# A nanobody against a TfoX N-terminal domain-containing protein

The nanobody covers a surface of strands and loops on a bacterial TfoX N-terminal domain-containing protein. The site includes a tryptophan near the N-terminus, a loop phenylalanine, a methionine-rich patch and a basic C-terminal stretch.

Target sequence: MPWKKASPSLIELLEKTVVKYPCDRRFMFGSPTFFINNNMFAGVHQDTVILRLSEADRQRIYARYPDVKPFTPMAGRPMKEYAALPENIVKNAAVFGEWLGRSFDFTRSLPPKKSGRKK

Starting nanobody: QVQLVESGGGMVQPGGSLRLSCAASGFTFSKHPMSWVRRAPGKGPEWVSTIGSDGSSSSYADSVKGRFTISRDNAKNTLYLQMNSLKPEDTALYYCATKTYTDYDMIEHWGQGTQVTVSS

Folding the sequences together gives this model.
């Protein structure tokens, strides 16, 4: 499948929505990615916004929104803790705001990770 | 153990060209998108370009579009960057980079870098 860069419109929507949450923005290979205590919780992959969610919230979002799928950056190998939200879900400000908030709350509850790997 | 080893840097006059290479090992190269990232003196890292796993699609930072061409040879596990029309602002340490994934992390891997110096 052809690789595609992160959608500029989804980047704009995510950045606009995430500003109310105290978090760290980092660029991972040209795309903004958002962290709390060095734990990633949100970013843009091609035409989806990815959100880290609790297992319970993953079950809820998949059941309620059939177009939301587990994030699978490599064929057959999902990042199991992440849901991939397509543009039609992200453009619904009330829905996207709710799920981004759930992602933030879950991820900030996790133990801090060691920062920065160097080679 | 992911290893990325860049080469092909050097000193060149403005308007000149260089071709960078990156030898990759320790992962299935043909299944991973690959990136070039550069770090100019006194500055943070700047993404330059990414190429998809099969080489059919690519993207570039605006600052290098039309001048740089990313490519890969999956049979040789090698990533390339052809840099043309070089400018002094392209002076930087250039890194080959990729990501690997766990259930919850993206892990960045970088090489040691190769120096490109465009003398004015």
């Amino acid at each position: 499948m052809p690789w595609k860069k992160a959608s500029p419109s989804l980047i704009e929507l995510l950045e606009k929505t995430v500003v109310k949450y105290p978090c760290d923005r980092r660029f991972m290979f040209g795309s903004p990615t958002f962290f709390i205590n060095n734990n990633m919780f949100a970013g843009v992959h091609q035409d989806t916004v990815i959100l880290r969610l609790s297992e319970a919230d993953r079950q809820r979002i998949y059941a309620r929104y059939p177009d939301v799928k587990p994030f699978t950056p490599m064929a057959g190998r999902p990042m199991k803790e992440y849901a991939a939200l397509p543009e039609n879900i992200v453009k619904n400000a009330a829905v996207f705001g709710e799920w981004l908030g759930r992602s933030f709350d879950f991820t900030r509850s996790l133990p801090p990770k060691k920062s920065g790997r160097k080679k | 153990q992911v290893q990325l080893v860049e080469s092909g840097g050097g000193m060149v006059q403005p308007g000149g060209s260089l071709r960078l290479s990156c030898a990759a090992s320790g992962f299935t190269f043909s299944k991973h998108p690959m990136s070039w990232v550069r770090r100019a003196p006194g500055k943070g890292p700047e993404w330059v370009s990414t190429i998809g796993s099969d080489g059919s699609s690519s993207s570039y930072a605006d600052s290098v579009k039309g001048r740089f061409t990313i490519s890969r040879d999956n049979a040789k596990n090698t990533l390339y960057l052809q840099m043309n029309s070089l400018k002094p602002e392209d002076t930087a340490l250039y890194y080959c980079a990729t990501k690997t994934y766990t259930d919850y992390d993206m892990i960045e891997h970088w090489g040691q870098g190769t120096q490109v110096t465009v003398s004015s």

Numbering is sequential along each chain and follows no antibody scheme. All structures and outcomes here are predictions from a model, with no experimental test behind them.

At the start, binder P33, T50, S57 and S59 surround target W3, while binder S35, W47, A97, K99 and E108 meet target F29. In CDR3, binder M106 lies against target M28, M40, F71 and M79. Each round alters the parent sequence, meaning the best design so far. Replacements are always in the binder, and target residues are labelled as such.

## CDR3 and the surface around target W3 and F29

Round 1 combines S35T in CDR1 with Y104S in CDR3. S35 touches target F29, while Y104 rests against target R52 and E81 and hydrogen-bonds through its backbone to target Y82. With both introduced, predicted affinity rises, and this design becomes the parent sequence.

T35 still meets target F29. S104 gives up target R52 but keeps the other contacts, and framework Y95 reaches target K119. The aromatic ring appears dispensable at 104, although neither replacement can be credited alone.

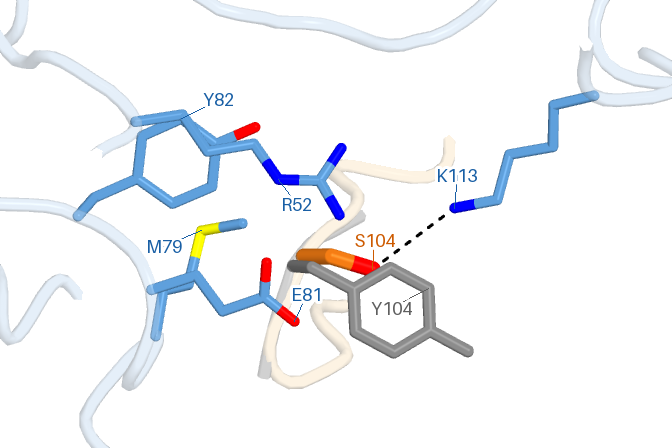
Y104S, with the old side chain in gray, the new one in orange and target R52, E81 and Y82 among the residues in blue. These views use one predicted model apiece and draw its polar contacts as dashes; a bond that most other predictions lack is treated as absent in the text.

Round 2 makes T50F and S57W in CDR2. T50 touches target W3, and S57 sits against target P2 while hydrogen-bonding to the backbone of target W3. The pair is predicted to be strongly unfavorable.

Both rings contact target W3 and the hydrogen bond survives, but W47 loses target F29 and M106 loses target F71. Added bulk may disturb the seating of the wider interface.

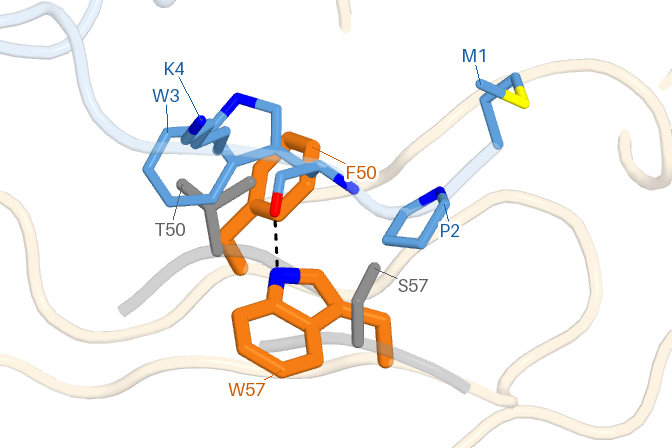
T50F and S57W beside target M1, P2, W3 and K4.

Round 3 tries T50M and S57K at the same positions facing target P2 and W3. Compared with the parent sequence, they produce looser predicted binding.

M50 keeps target W3, but K57 only grazes it, without the hydrogen bond. E108 gains a bond to the backbone of target F29, yet T35 and W47 lose that residue and M106 loses target F71. The lost packing probably outweighs the gain.

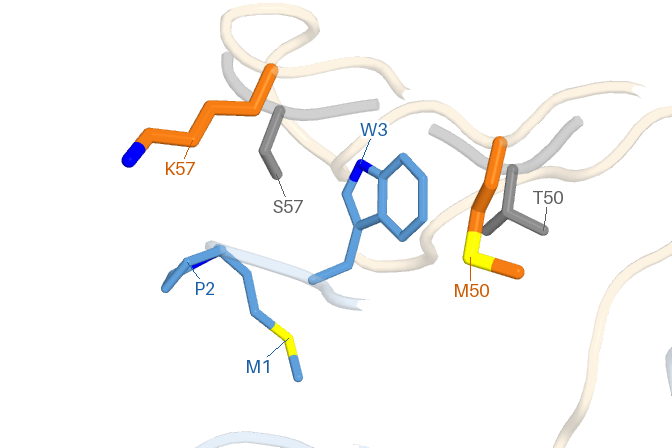
T50M and S57K with target M1, P2 and W3.

## CDR3 and the target's basic tail

Round 4 pairs S104D with I107K. S104 contacts target E81 and Y82, while I107 has no stable partner. If these replacements were made, binding would probably be severely compromised.

D104 forms salt bridges with target R52 and K113, but also sits near the like charge of target E81. K107 brushes target R117, and M106 loses target F71. Charge repulsion and the cost of removing water from charged groups may exceed what the bridges return.

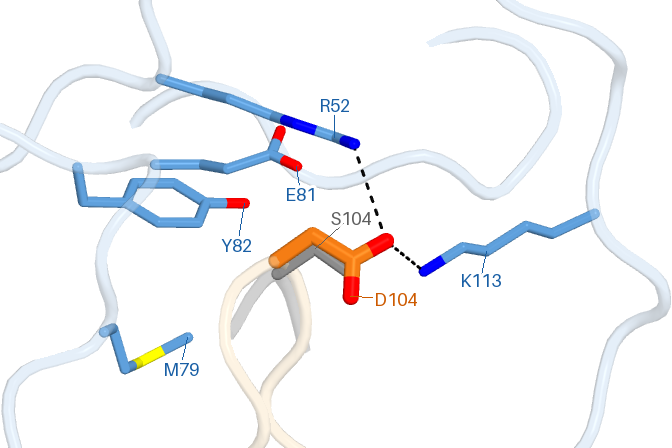
S104D among target R52, E81, Y82 and K113.

Round 5 makes D105Q and I107D. D105 forms a salt bridge with target K113, and I107 lacks a lasting contact. With these introduced, computed affinity falls sharply.

Q105 has a hydrogen bond in place of the bridge, and D107 hardly reaches target M28. The binder shifts, with T35 moving from target F29 to target W3 and H32 and P33 losing their partners. Moving the negative charge along CDR3 may unsettle the whole arrangement.

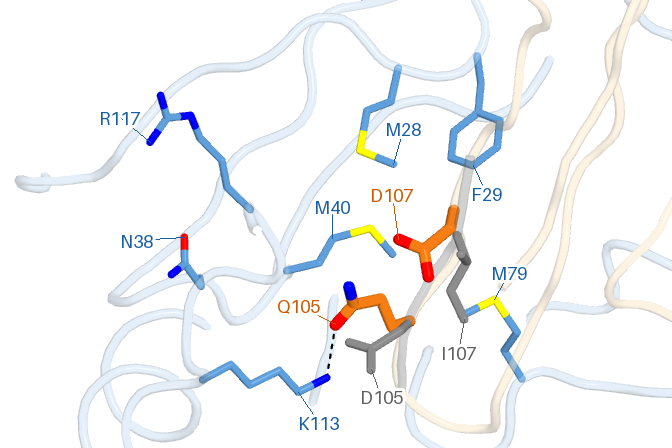
D105Q and I107D near target M28, K113 and R117.

## CDR1 and CDR3 at target M74 and F29

Round 6 introduces H32L and T102I. H32 lies against target M74, and T102 skims target M79. The modelled effect on binding is unfavorable.

L32 retains target M74 and K31 joins it, but Y101 loses it. I102 finds no steady partner, and the backbone bond from D103 to target K80 disappears, suggesting a less suitable CDR3 conformation.

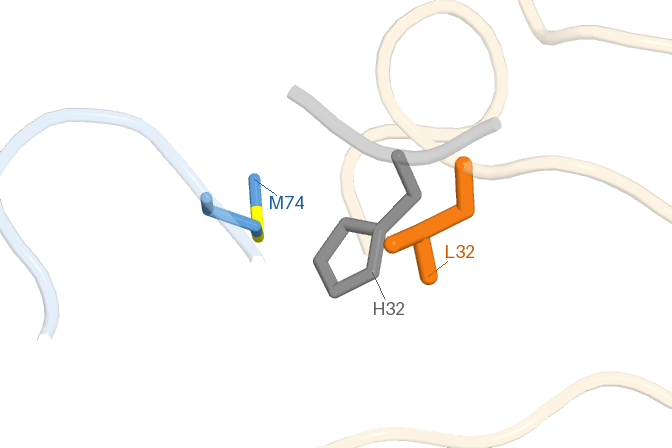
H32L next to target M74.

Round 7 combines T35S with I107K. T35 touches target F29, whereas I107 holds no consistent contact. Relative to the parent sequence, the pair produces much looser predicted binding.

S35 and W47 lose target F29, and S59 loses target W3, although new hydrogen bonds form to the backbone of target M1 and F29. K107 again lies near target R117. Its presence in round 4 as well casts suspicion on a positive charge here, without isolating it.

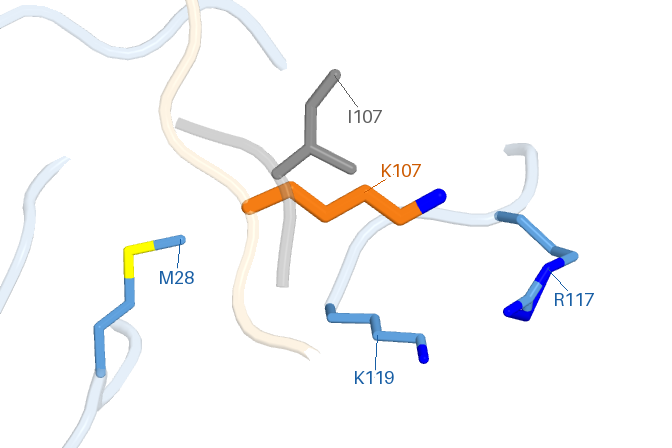
I107K with target M28, R117 and K119.

Round 8 makes K99V and T102L. K99 rests on target F29, and T102 lightly contacts target M79. Were both made, binding would probably be greatly weakened.

V99 still meets target F29, but L102 has no stable contact. S104 gains a hydrogen bond to target E81, while D103 loses its backbone bond and packing with target K80. As in round 6, a larger hydrophobic residue at 102 may disrupt this backbone pairing.

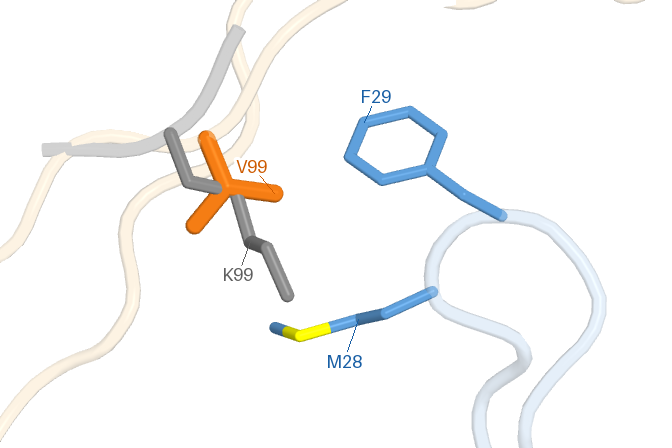
K99V beside target M28 and F29.

## CDR2 and CDR3 at the target's chain ends

Round 9 introduces T50V and G52A. T50 sits against target W3, which G52 only grazes. With these in place, predicted affinity drops.

V50 keeps target W3 and A52 brushes target M1, but P33 loses target W3, and T35 and W47 lose target F29. Even small changes here seem able to disturb the fit around these aromatic residues.

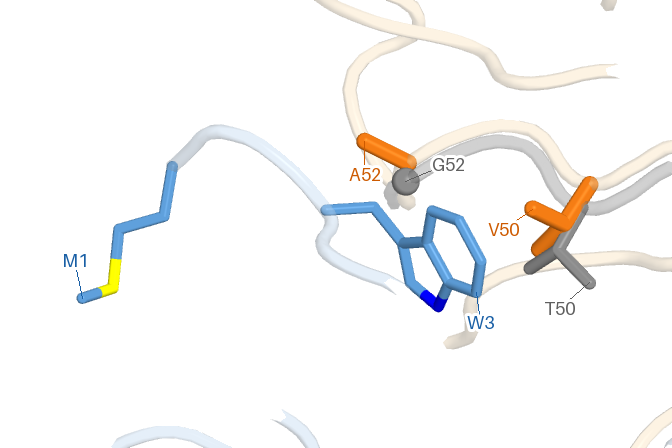
T50V and G52A with target M1 and W3.

Round 10 pairs S57G with Y101F. S57 contacts target P2 and the backbone of target W3, while Y101 lies on target P73, M74 and M79. The prediction is essentially no effect on binding, so the parent sequence stays.

F101 keeps the same neighbors and adds a backbone hydrogen bond to target R77. G57 lacks the serine's bond, but S53 and D54 engage target M1. Gains and losses may cancel.

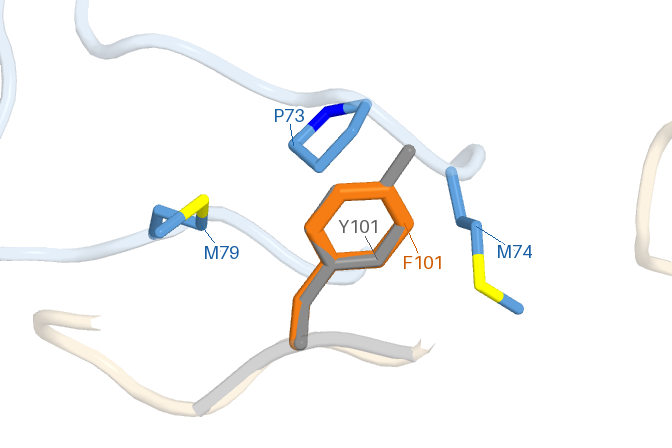
Y101F against target P73, M74 and M79.

Round 11 makes S59V and D105S. S59 touches target W3, and D105 pairs with the charge of target K113. Against the parent sequence, these produce looser modelled binding.

V59 retains its contact, S105 offers only a hydrogen bond, and framework Y95 and G111 lose target K119. Together with round 5, this suggests that a neutral polar group is a poor substitute for the charge at 105.

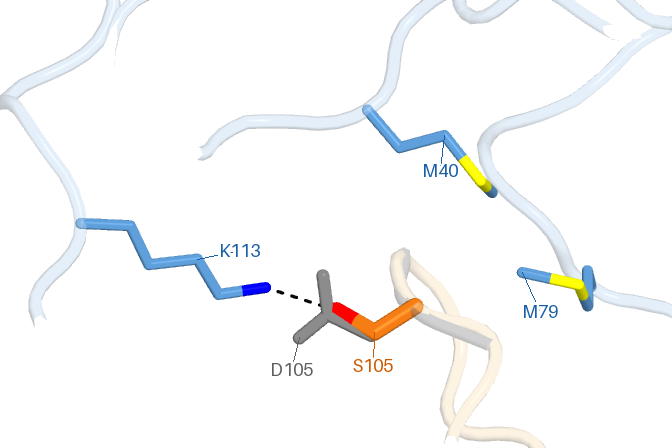
D105S near target M40, M79 and K113.

Round 12 combines T50V and S57R. T50 contacts target W3, and S57 bonds to that residue's backbone while touching target P2. If these were made, binding would probably suffer greatly.

V50 keeps target W3 and R57 keeps target P2, but the hydrogen bond is gone. M106 loses target F71, and Y95 and G111 lose target K119. As in rounds 2 and 3, a large residue at 57 may fit poorly, though position 50 changes each time too.

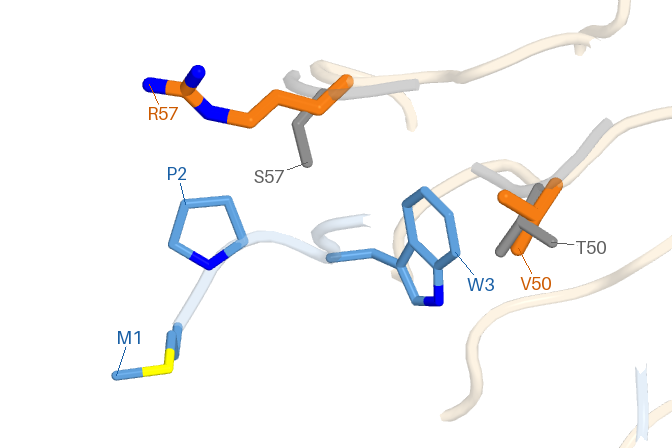
T50V and S57R beside target M1, P2 and W3.

## Around target F29, W3 and the methionine-bearing loop

Round 13 introduces K31M and K99L. K31 only skims target M74, and K99 lies against target F29. With both introduced, predicted affinity rises, and the design becomes the parent sequence.

M31 settles against target M74 and R77, while L99 keeps target F29. Uncharged side chains plausibly suit these nonpolar surfaces better than lysine, especially near a target arginine. Valine at 99 is also nonpolar, so round 8 may reflect its shorter shape or the accompanying T102L.

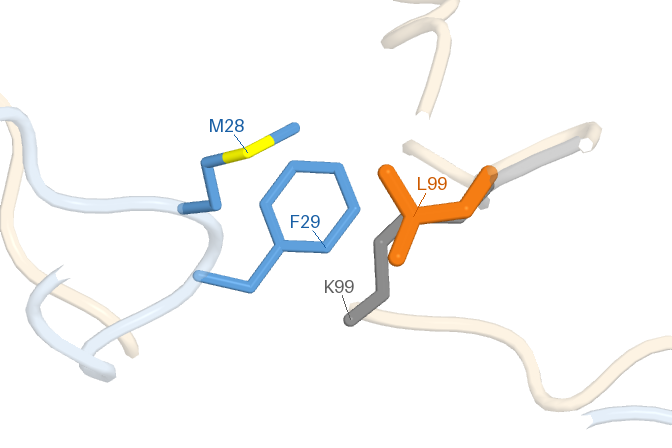
K99L with target M28 and F29.

Round 14 makes P33A and T50I, replacing residues that both contact target W3. The combination is predicted to be unfavorable.

I50 maintains the contact, but A33 scarcely reaches it. Losing the proline ring may cost both packing surface and CDR1 rigidity.

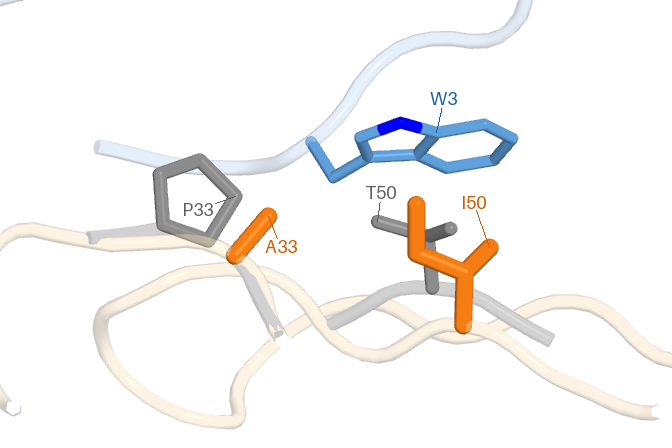
P33A and T50I around target W3.

Round 15 pairs G52S with A97V. G52 brushes target W3, and A97 sits against target F29. Compared with the parent sequence, they produce far looser computed binding.

S52 just reaches target P2, and V97, though larger than alanine, only grazes target F29. Y101 gains bonds to the backbone of target M74 and R77, but M31 loses target M74, W110 loses target F29 and S57 loses its bond to target W3. One or both positions may lack room for a larger residue.

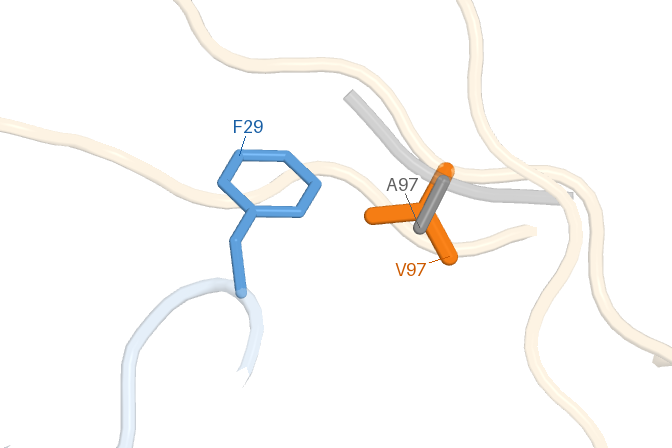
A97V beside target F29.

Round 16 combines T35S and T50I. T35 touches target F29, and T50 touches target W3. If both were made, binding would probably be improved, and they are carried into the parent sequence.

I50 spans target W3 and F29, and S35 keeps the latter. P33 gains target F29, W47 gains target F27, and S53 pairs backbones with target M1. Meanwhile S59 loses target W3, and A97 and W110 lose target F29. Each replacement fares worse with another partner, in rounds 7 and 14, so context seems important: serine may leave room for isoleucine while P33 stays in place.

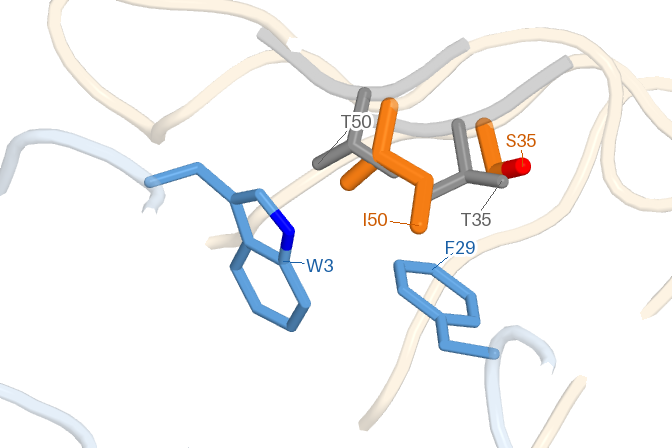
T35S and T50I with target W3 and F29.

Round 17 makes I50F and D103L. I50 contacts target W3 and F29, while D103 lies against target K80 and pairs backbones with target K80 and E81. With these introduced, predicted affinity falls steeply.

The binder cannot be placed reliably, so no contacts explain the result. Crowding by F50 would be consistent with round 2, but D103L may also contribute.

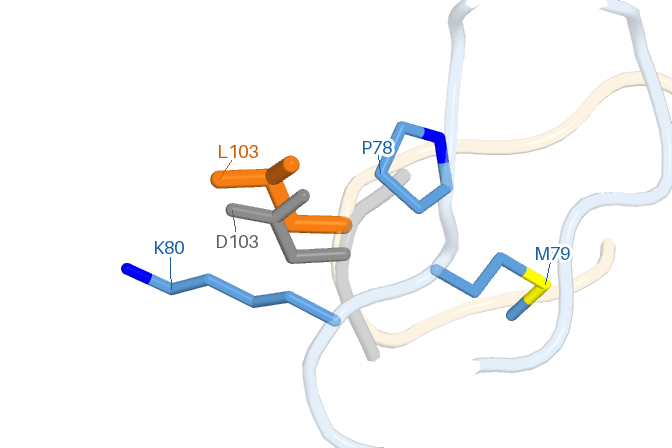
D103L with target P78, M79 and K80.

## The whole interface

The best design comes from round 16 and is predicted to bind far better than the starting nanobody. It carries K31M, T50I, K99L and Y104S, with position 35 back at serine.

Final nanobody: QVQLVESGGGMVQPGGSLRLSCAASGFTFSMHPMSWVRRAPGKGPEWVSIIGSDGSSSSYADSVKGRFTISRDNAKNTLYLQMNSLKPEDTALYYCATLTYTDSDMIEHWGQGTQVTVSS

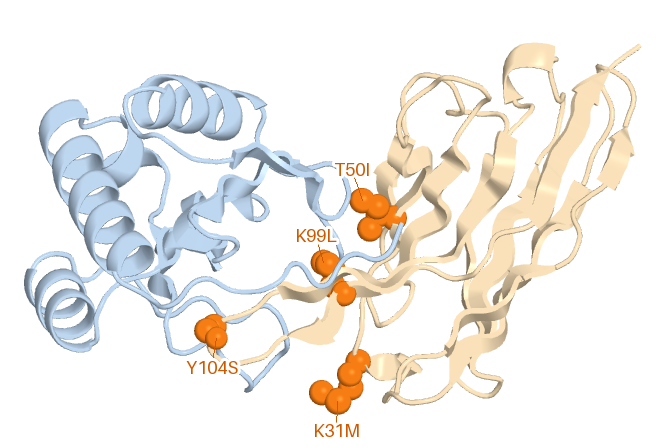
The final complex, with the target in pale blue, the binder in pale orange and side chains that differ from the start as orange spheres.

The predictions favor a closely fitted, largely nonpolar surface around target W3 and F29, built from binder P33, W47, I50 and L99, with serine at 35 alongside I50. They favor small residues at 52, 57 and 97. The target's methionine-rich patch suits binder M31, an aromatic ring at 101 and M106. Along CDR3, the preferred arrangement keeps D103 paired with the backbone of target K80 and E81, a small neutral residue at 104, and an acid at 105 facing target K113.

The predictions disfavor phenylalanine at 50, large residues at 57, larger hydrophobic residues at 102 and charge at 107. Because replacements come in pairs, these preferences remain inferences. Across the rounds, a new hydrogen bond or salt bridge seldom appears to compensate for disturbed packing elsewhere.